# Interface edits in a nanobody against a Halobaculum ArsR family regulator

The starting design was a 116-residue nanobody (VHH) set against strands, loops and neighbouring helices of an ArsR family transcriptional regulator from an unclassified Halobaculum. All structures and binding outcomes here were computed, not measured.

Target sequence: MNGGQSHTTPASESEPTPESSNEAESRKPAVTDESPDWDLIGAVAASEHRAAVLERLAESPATPSTIAEATGLDLSHVSGTLGDLRERGAVTLLVPEERRKGRLYDATDAGELVADRVADVGGV

Starting nanobody: QVQLVESGGGLVRTGGSLRLSCAASGSIGKFIVMKWYRQAPGLQREWIATIAPDNLAVYASSVEGRFTGSRENEETVYLYLNNLEPEDTAVYYCEVYIRRSGRSYWGQGTQVTVSS

Numbering is sequential along each chain, and residues belong to the nanobody unless labelled as the target's.

Val33 and Lys35 of CDR1 and Tyr97 of CDR3 surrounded target Leu94, whose backbone was hydrogen-bonded to Thr50 of CDR2. Also in CDR2, Ala52 and Pro53 lay against target Pro61, and Leu56 against target Leu104. Phe31 of CDR1 rested on target Glu59 and Ser60, and framework Trp47 on target Val95, Pro96 and Arg99. In CDR3, the nanobody's own Arg99 formed salt bridges with target Asp106 and Glu112 and hydrogen bonds to the backbone of target Leu57, Ala58 and Ala107.

Each step was compared with the working design, the best one up to that point.

## The CDR loops and target Pro61

Step 1 changed Ala52 to Tyr, Tyr97 to Met and Arg100 to Asn, and the variant was predicted to bind far worse. No reliable pose emerged. Tyrosine may have been too large for the place alanine occupied against target Pro61, but the loss of the Tyr97 ring beside target Leu94 could also have mattered.

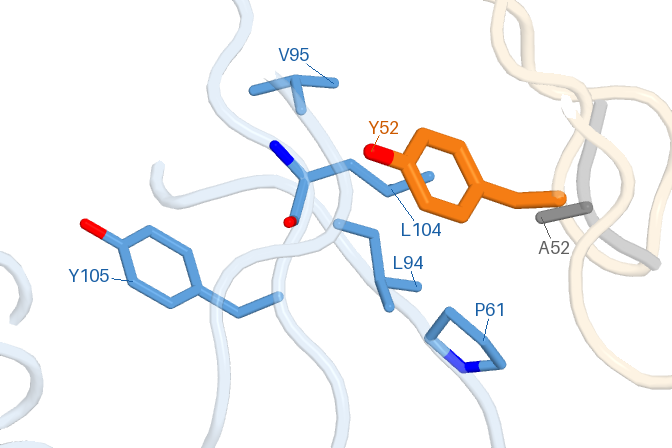
Ala52 to Tyr overlaid on the earlier pose near target Pro61 and Leu104, with the old side chain gray, the new one orange and target residues blue. In every panel, a dashed line is a polar contact in that particular model; the text counts only contacts that most of the models share.

In step 2, with Lys35 to Asn and Arg99 to Leu, the nanobody was predicted to hold the target far more loosely. Again the pose was uncertain. Leucine can supply neither the salt bridges nor the side-chain hydrogen bonds of Arg99, a plausible cause, although Lys35 was shortened too.

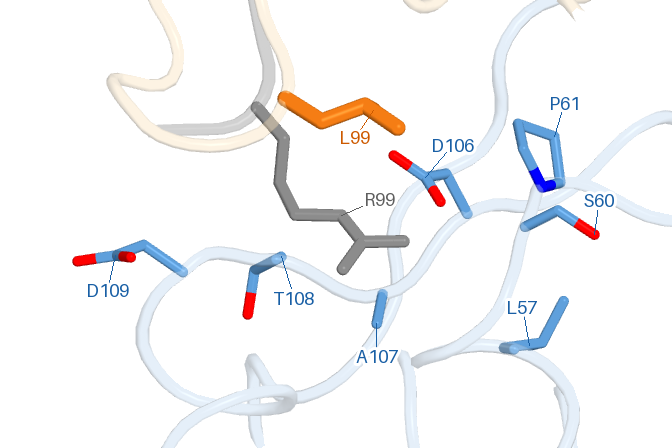
Arg99 to Leu overlaid on the earlier pose near target Asp106, Ala107 and Asp109.

Step 3 introduced Lys30 to Gly and Asp54 to Lys, and predicted binding went up. Neither new residue made a steady contact, while target Pro61 exchanged Pro53 for Phe31 as a partner. Removing a negative charge near target Glu59 may have helped, but the contacts did not establish this. Both edits were carried forward.

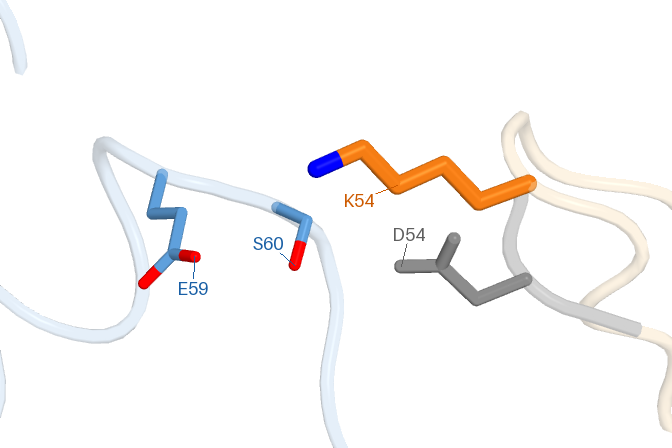
Asp54 to Lys beside target Glu59 and Ser60.

Step 4 combined Val33 to Thr, Leu56 to Val and Gly102 to Met, and modelled binding was greatly diminished. Thr33 still met target Leu94 and Met102 stayed clear, but Val56 reached only target Leu104, losing target Pro61. In the shifted pose, Phe31 also left that proline, and Arg99 lost its bonds to target Leu57 and Ala58. No single edit could be blamed.

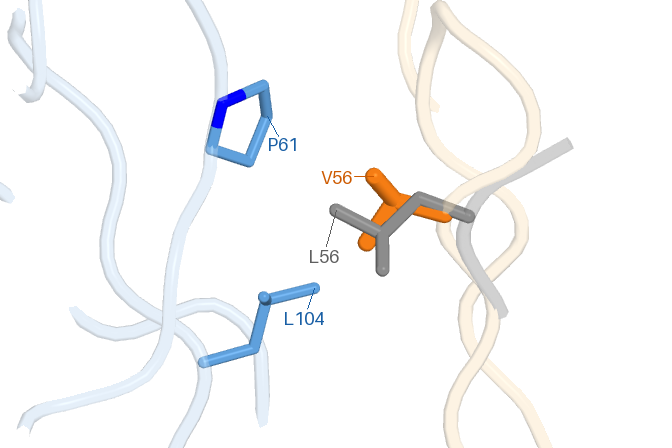
Leu56 to Val near target Pro61 and Leu104, with the old binder overlaid on the new pose.

In step 5, Phe31 to Lys, Leu56 to Val and Arg103 to Glu had a favorable predicted effect on binding. Position 31 traded packing on target Pro61 for a salt bridge to target Glu112. This time Val56 touched both target Pro61 and Leu104, while Glu103 made no steady contact. As the pose moved, Lys54 reached target Ser60, and Arg99 gave up its bonds to target Leu57 and Ala58 but paired with target Asp109. Better charge matching may explain the gain. All three edits were kept.

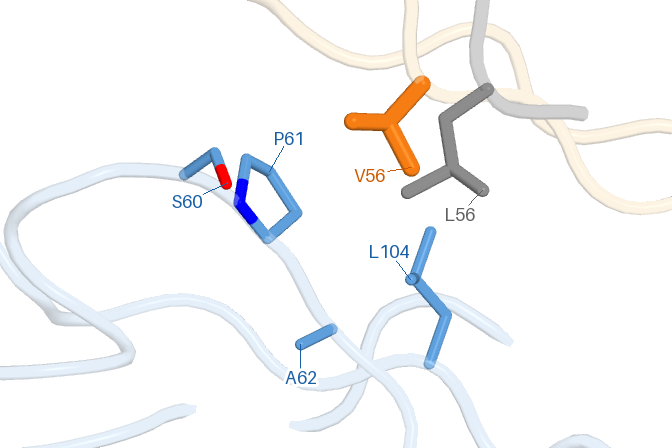
Leu56 to Val beside target Pro61 and Leu104.

## Target Leu94 and the acidic patch

The step 6 variant, Val33 to Asp with Lys35 to His, was predicted to bind about the same. Asp33 stayed against target Leu94, which His35 only grazed. The pose shifted, costing Thr50 its hydrogen bond and Arg99 its bridges to target Asp109 and Glu112. New contacts, including a bridge from Lys31 to target Asp106, may have compensated. The working design was unchanged.

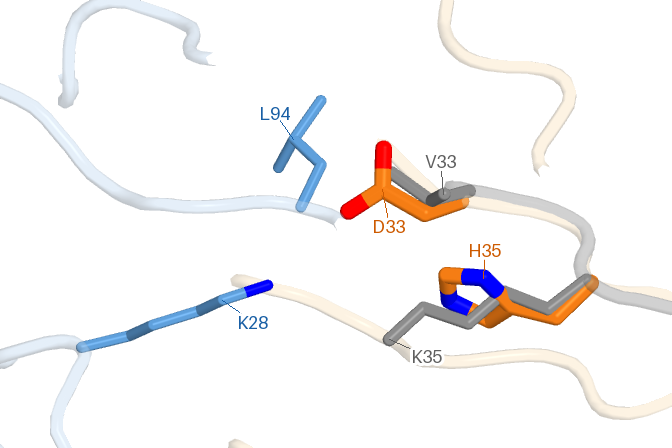
Val33 to Asp and Lys35 to His near target Leu94, with the old binder overlaid on the new pose.

With Val56 to Gly and Arg100 to Ser in step 7, the modelled complex was far weaker. Glycine, lacking a side chain, left target Pro61 and Leu104, and serine could not keep the salt bridge from Arg100 to target Asp109. Either loss could have contributed.

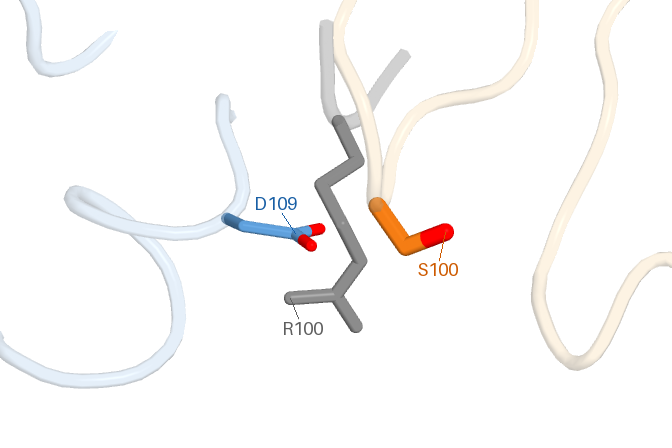
Arg100 to Ser beside target Asp109.

After Val33 to Thr and Met34 to Phe in step 8, predicted binding rose. Thr33 touched target Leu94 more lightly than valine had, Phe34 made no steady contact, and Lys54 left target Ser60. The contacts did not explain the gain, though position 34 usually faces the nanobody core and might have altered support for CDR1. Both edits joined the working design.

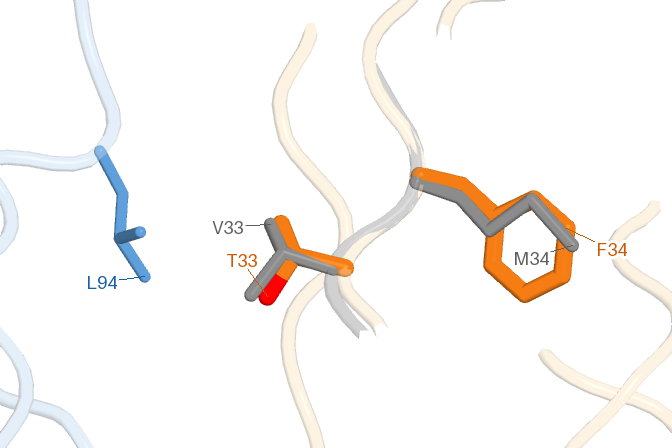
Val33 to Thr and Met34 to Phe near target Leu94, with the old binder overlaid on the new pose.

Step 9 made Lys31 to Tyr, Thr50 to Val and Tyr59 to Val, and computed binding was essentially preserved. Tyr31 replaced the bridge to target Glu112 with a hydrogen bond to target Asp106. Val50 lacked the hydroxyl that had bonded to the backbone of target Leu94, but Lys35 took up that role. Val59 kept a main-chain bond to target Arg99, which needs no particular side chain. These exchanges apparently balanced, and none was adopted.

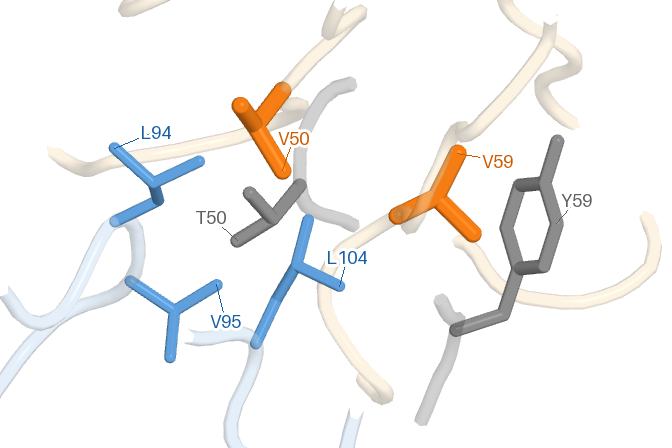
Thr50 to Val and Tyr59 to Val near target Leu94, Val95 and Leu104.

In step 10, the predicted effect of Tyr97 to Thr and Arg100 to Leu was unfavorable. Threonine fell short of target Leu94, where the ring had packed, and the pose moved. Position 100 only brushed target Asp109 before and after, so lost packing was the more visible cost, though a positive charge also disappeared.

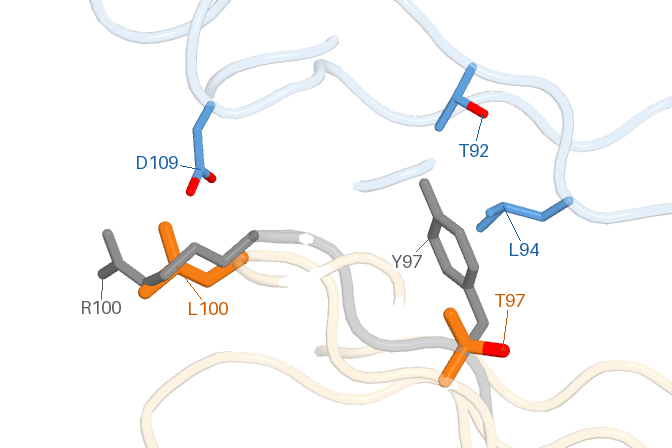
Tyr97 to Thr and Arg100 to Leu near target Thr92, Leu94 and Asp109.

The step 11 variant, Lys35 to Phe with Arg100 to His, was expected to bind worse. In a shifted pose, Phe35 lay on target Val95, Pro96 and Arg99 instead of target Leu94, and His100 lost touch with target Asp109. The added ring contacts seemingly did not repay the lost packing and charge.

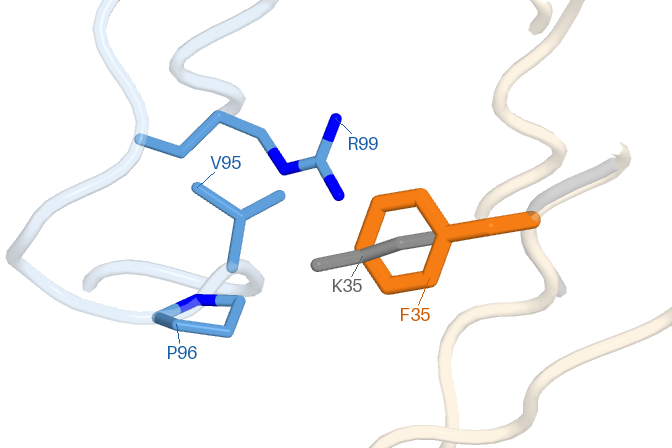
Lys35 to Phe near target Val95, Pro96 and Arg99, with the old binder overlaid on the new pose.

## CDR2, CDR3 and the surface around target Leu104

With Val56 to Ala and Ser104 to Thr in step 12, the predicted hold on the target was looser. Alanine kept target Leu104 but lost target Pro61 as the pose shifted. Since position 104 of the nanobody made no steady contact, the smaller side chain at 56 was the likelier cause.

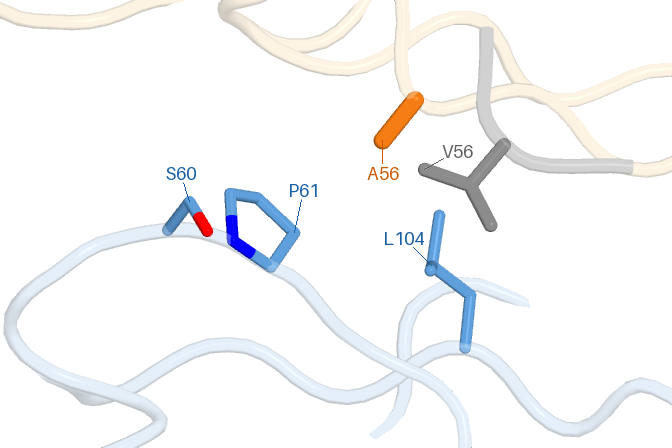
Val56 to Ala beside target Pro61 and Leu104.

Step 13 brought Ile32 to Leu, Ala57 to Ile and Gly102 to Met, and modelled binding went up. Leu32 and Ile57 stayed off the target, Met102 just reached target Thr108, and Lys54 returned to target Ser60 in an adjusted pose. So little direct contact suggested an indirect effect on loop shape. All three were retained. Every edit of step 4 was now in the working design, suggesting that their effects depended on the surrounding sequence.

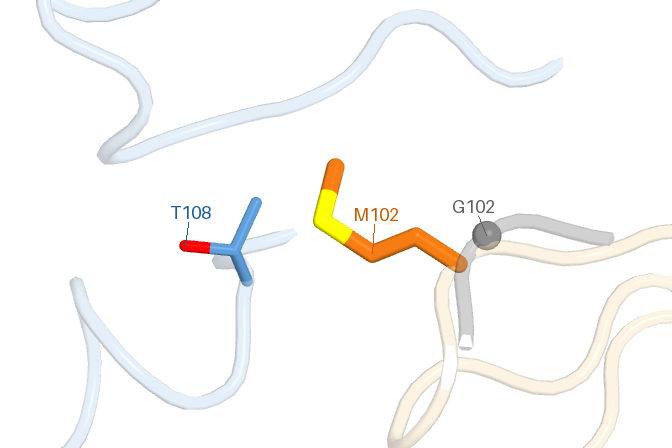
Gly102 to Met beside target Thr108.

Step 14 paired Lys35 to Glu with Tyr97 to Phe, and predicted binding was sharply diminished. The pose moved, and Glu35 left target Leu94 to form a salt bridge with target Arg99. Phe97 kept target Leu94 but lost target Thr92. The new ion pair was evidently not enough to offset the other changes.

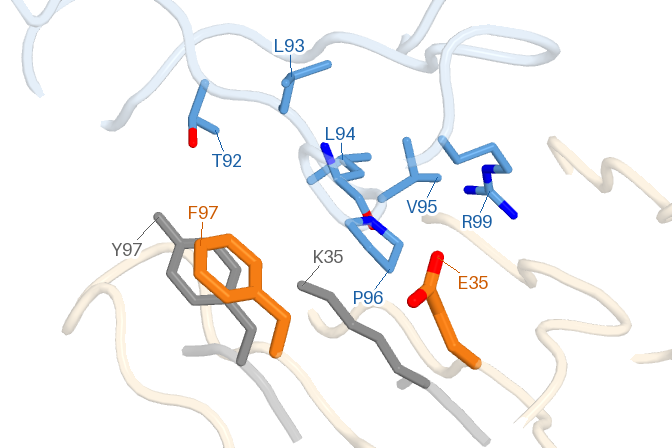
Lys35 to Glu and Tyr97 to Phe near target Thr92, Leu94 and Arg99.

In step 15, Val56 to Asp and Arg100 to Ser had a strongly unfavorable computed effect. Asp56 hydrogen-bonded to target Thr66 and still met target Leu104, but lost target Pro61. In the altered pose, Arg99 let go of target Ala107 and Asp109. Arg100 had been only marginally in contact, so placing a carboxylate on a nonpolar surface was a plausible penalty.

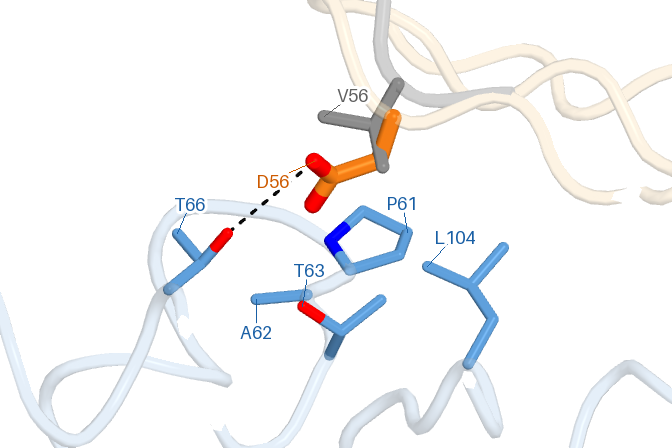
Val56 to Asp near target Pro61, Thr66 and Leu104, with the old binder overlaid on the new pose.

The step 16 variant, Thr33 to Ile with Arg99 to Asn, was predicted to bind far worse. Ile33 remained on target Leu94. Asn99 kept the backbone bond to target Ala107 but, being neutral, lost the bridges to target Asp106, Asp109 and Glu112. That probably drove the decline, despite Arg100 picking up target Asp109.

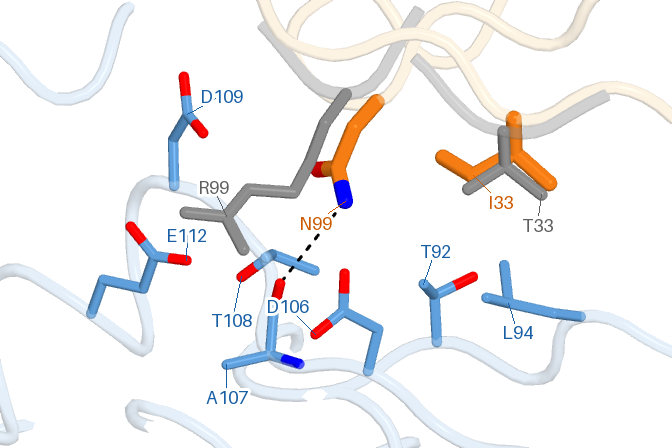
Arg99 to Asn and Thr33 to Ile near target Leu94, Asp106, Asp109 and Glu112.

With Thr50 to Leu, Val58 to Met and Tyr59 to Trp in step 17, the nanobody was expected to bind more loosely. Leu50 traded a hydrogen bond for packing on target Leu94 and Leu104, Met58 extended from target Leu104 to target Thr63 and Gly102, and Trp59 made a main-chain bond to target Arg99. However, the pose shifted and Thr33 left target Leu94, so the added bulk may have unseated the nanobody.

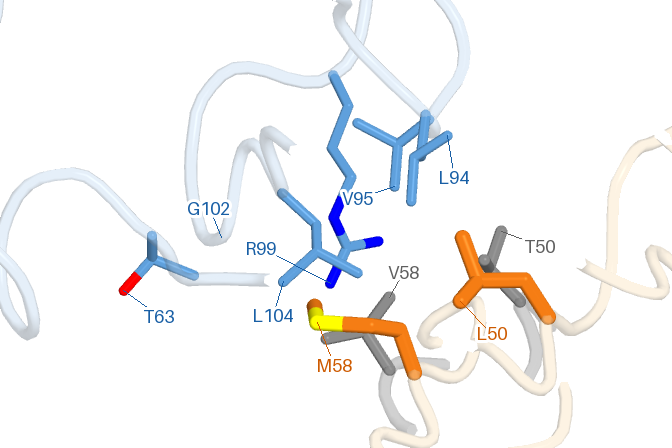
Thr50 to Leu and Val58 to Met near target Thr63, Leu94 and Leu104.

After Thr33 to Phe and Val56 to Met in step 18, predicted binding fell steeply. Phe33 reached target Asp106 as well as target Leu94, and Met56 kept valine's partners, but the pose moved and Lys54 left target Ser60. Crowding was possible, although the contacts offered no clear explanation.

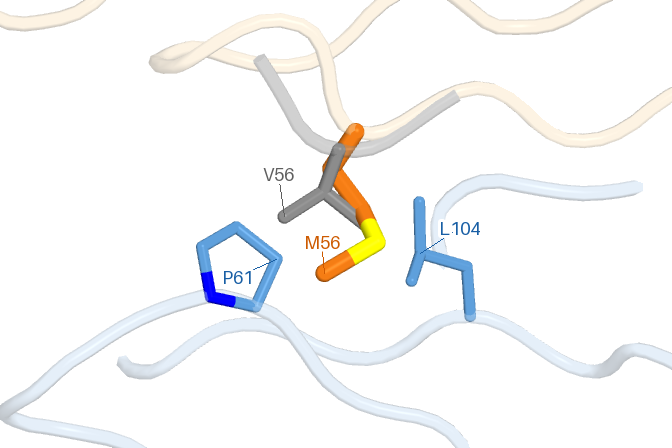
Val56 to Met beside target Pro61 and Leu104.

## The final interface

The best design came from step 13 and carried the edits of steps 3, 5, 8 and 13. It had a confidently modelled interface and was predicted to bind far better than the start.

Final nanobody: QVQLVESGGGLVRTGGSLRLSCAASGSIGGKLTFKWYRQAPGLQREWIATIAPKNVIVYASSVEGRFTGSRENEETVYLYLNNLEPEDTAVYYCEVYIRRSMESYWGQGTQVTVSS

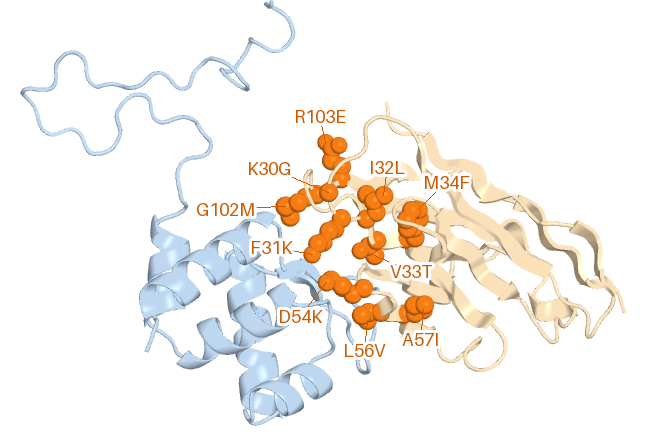
The final complex, with the target pale blue, the nanobody pale orange and side chains that differ from the start as orange spheres.

No edit was tested alone, so preferences at single positions remained inferences. The predictions favored a long, positive side chain at 99, where arginine engaged target Asp106, Asp109 and Glu112. They also favored keeping Arg100 nearby, since every variant replacing it fared worse.

Around target Leu94, they favored a compact residue such as threonine at 33, lysine at 35 and the tyrosine ring at 97, with Thr50 bonding to the target backbone, although substitutions at 33, 35 and 50 were sometimes tolerated. On target Pro61 and Leu104, they favored a branched hydrophobic residue such as valine at 56, flanked by Ala52 and Val58. Lys54 on target Ser60 and Trp47 over target Val95 and Pro96 completed the interface.

The predictions argued against neutralizing position 99, making 56 very small or acidic, replacing Tyr97, and adding bulk at 33, 35, 50 or 52, even where a larger side chain reached more of the target.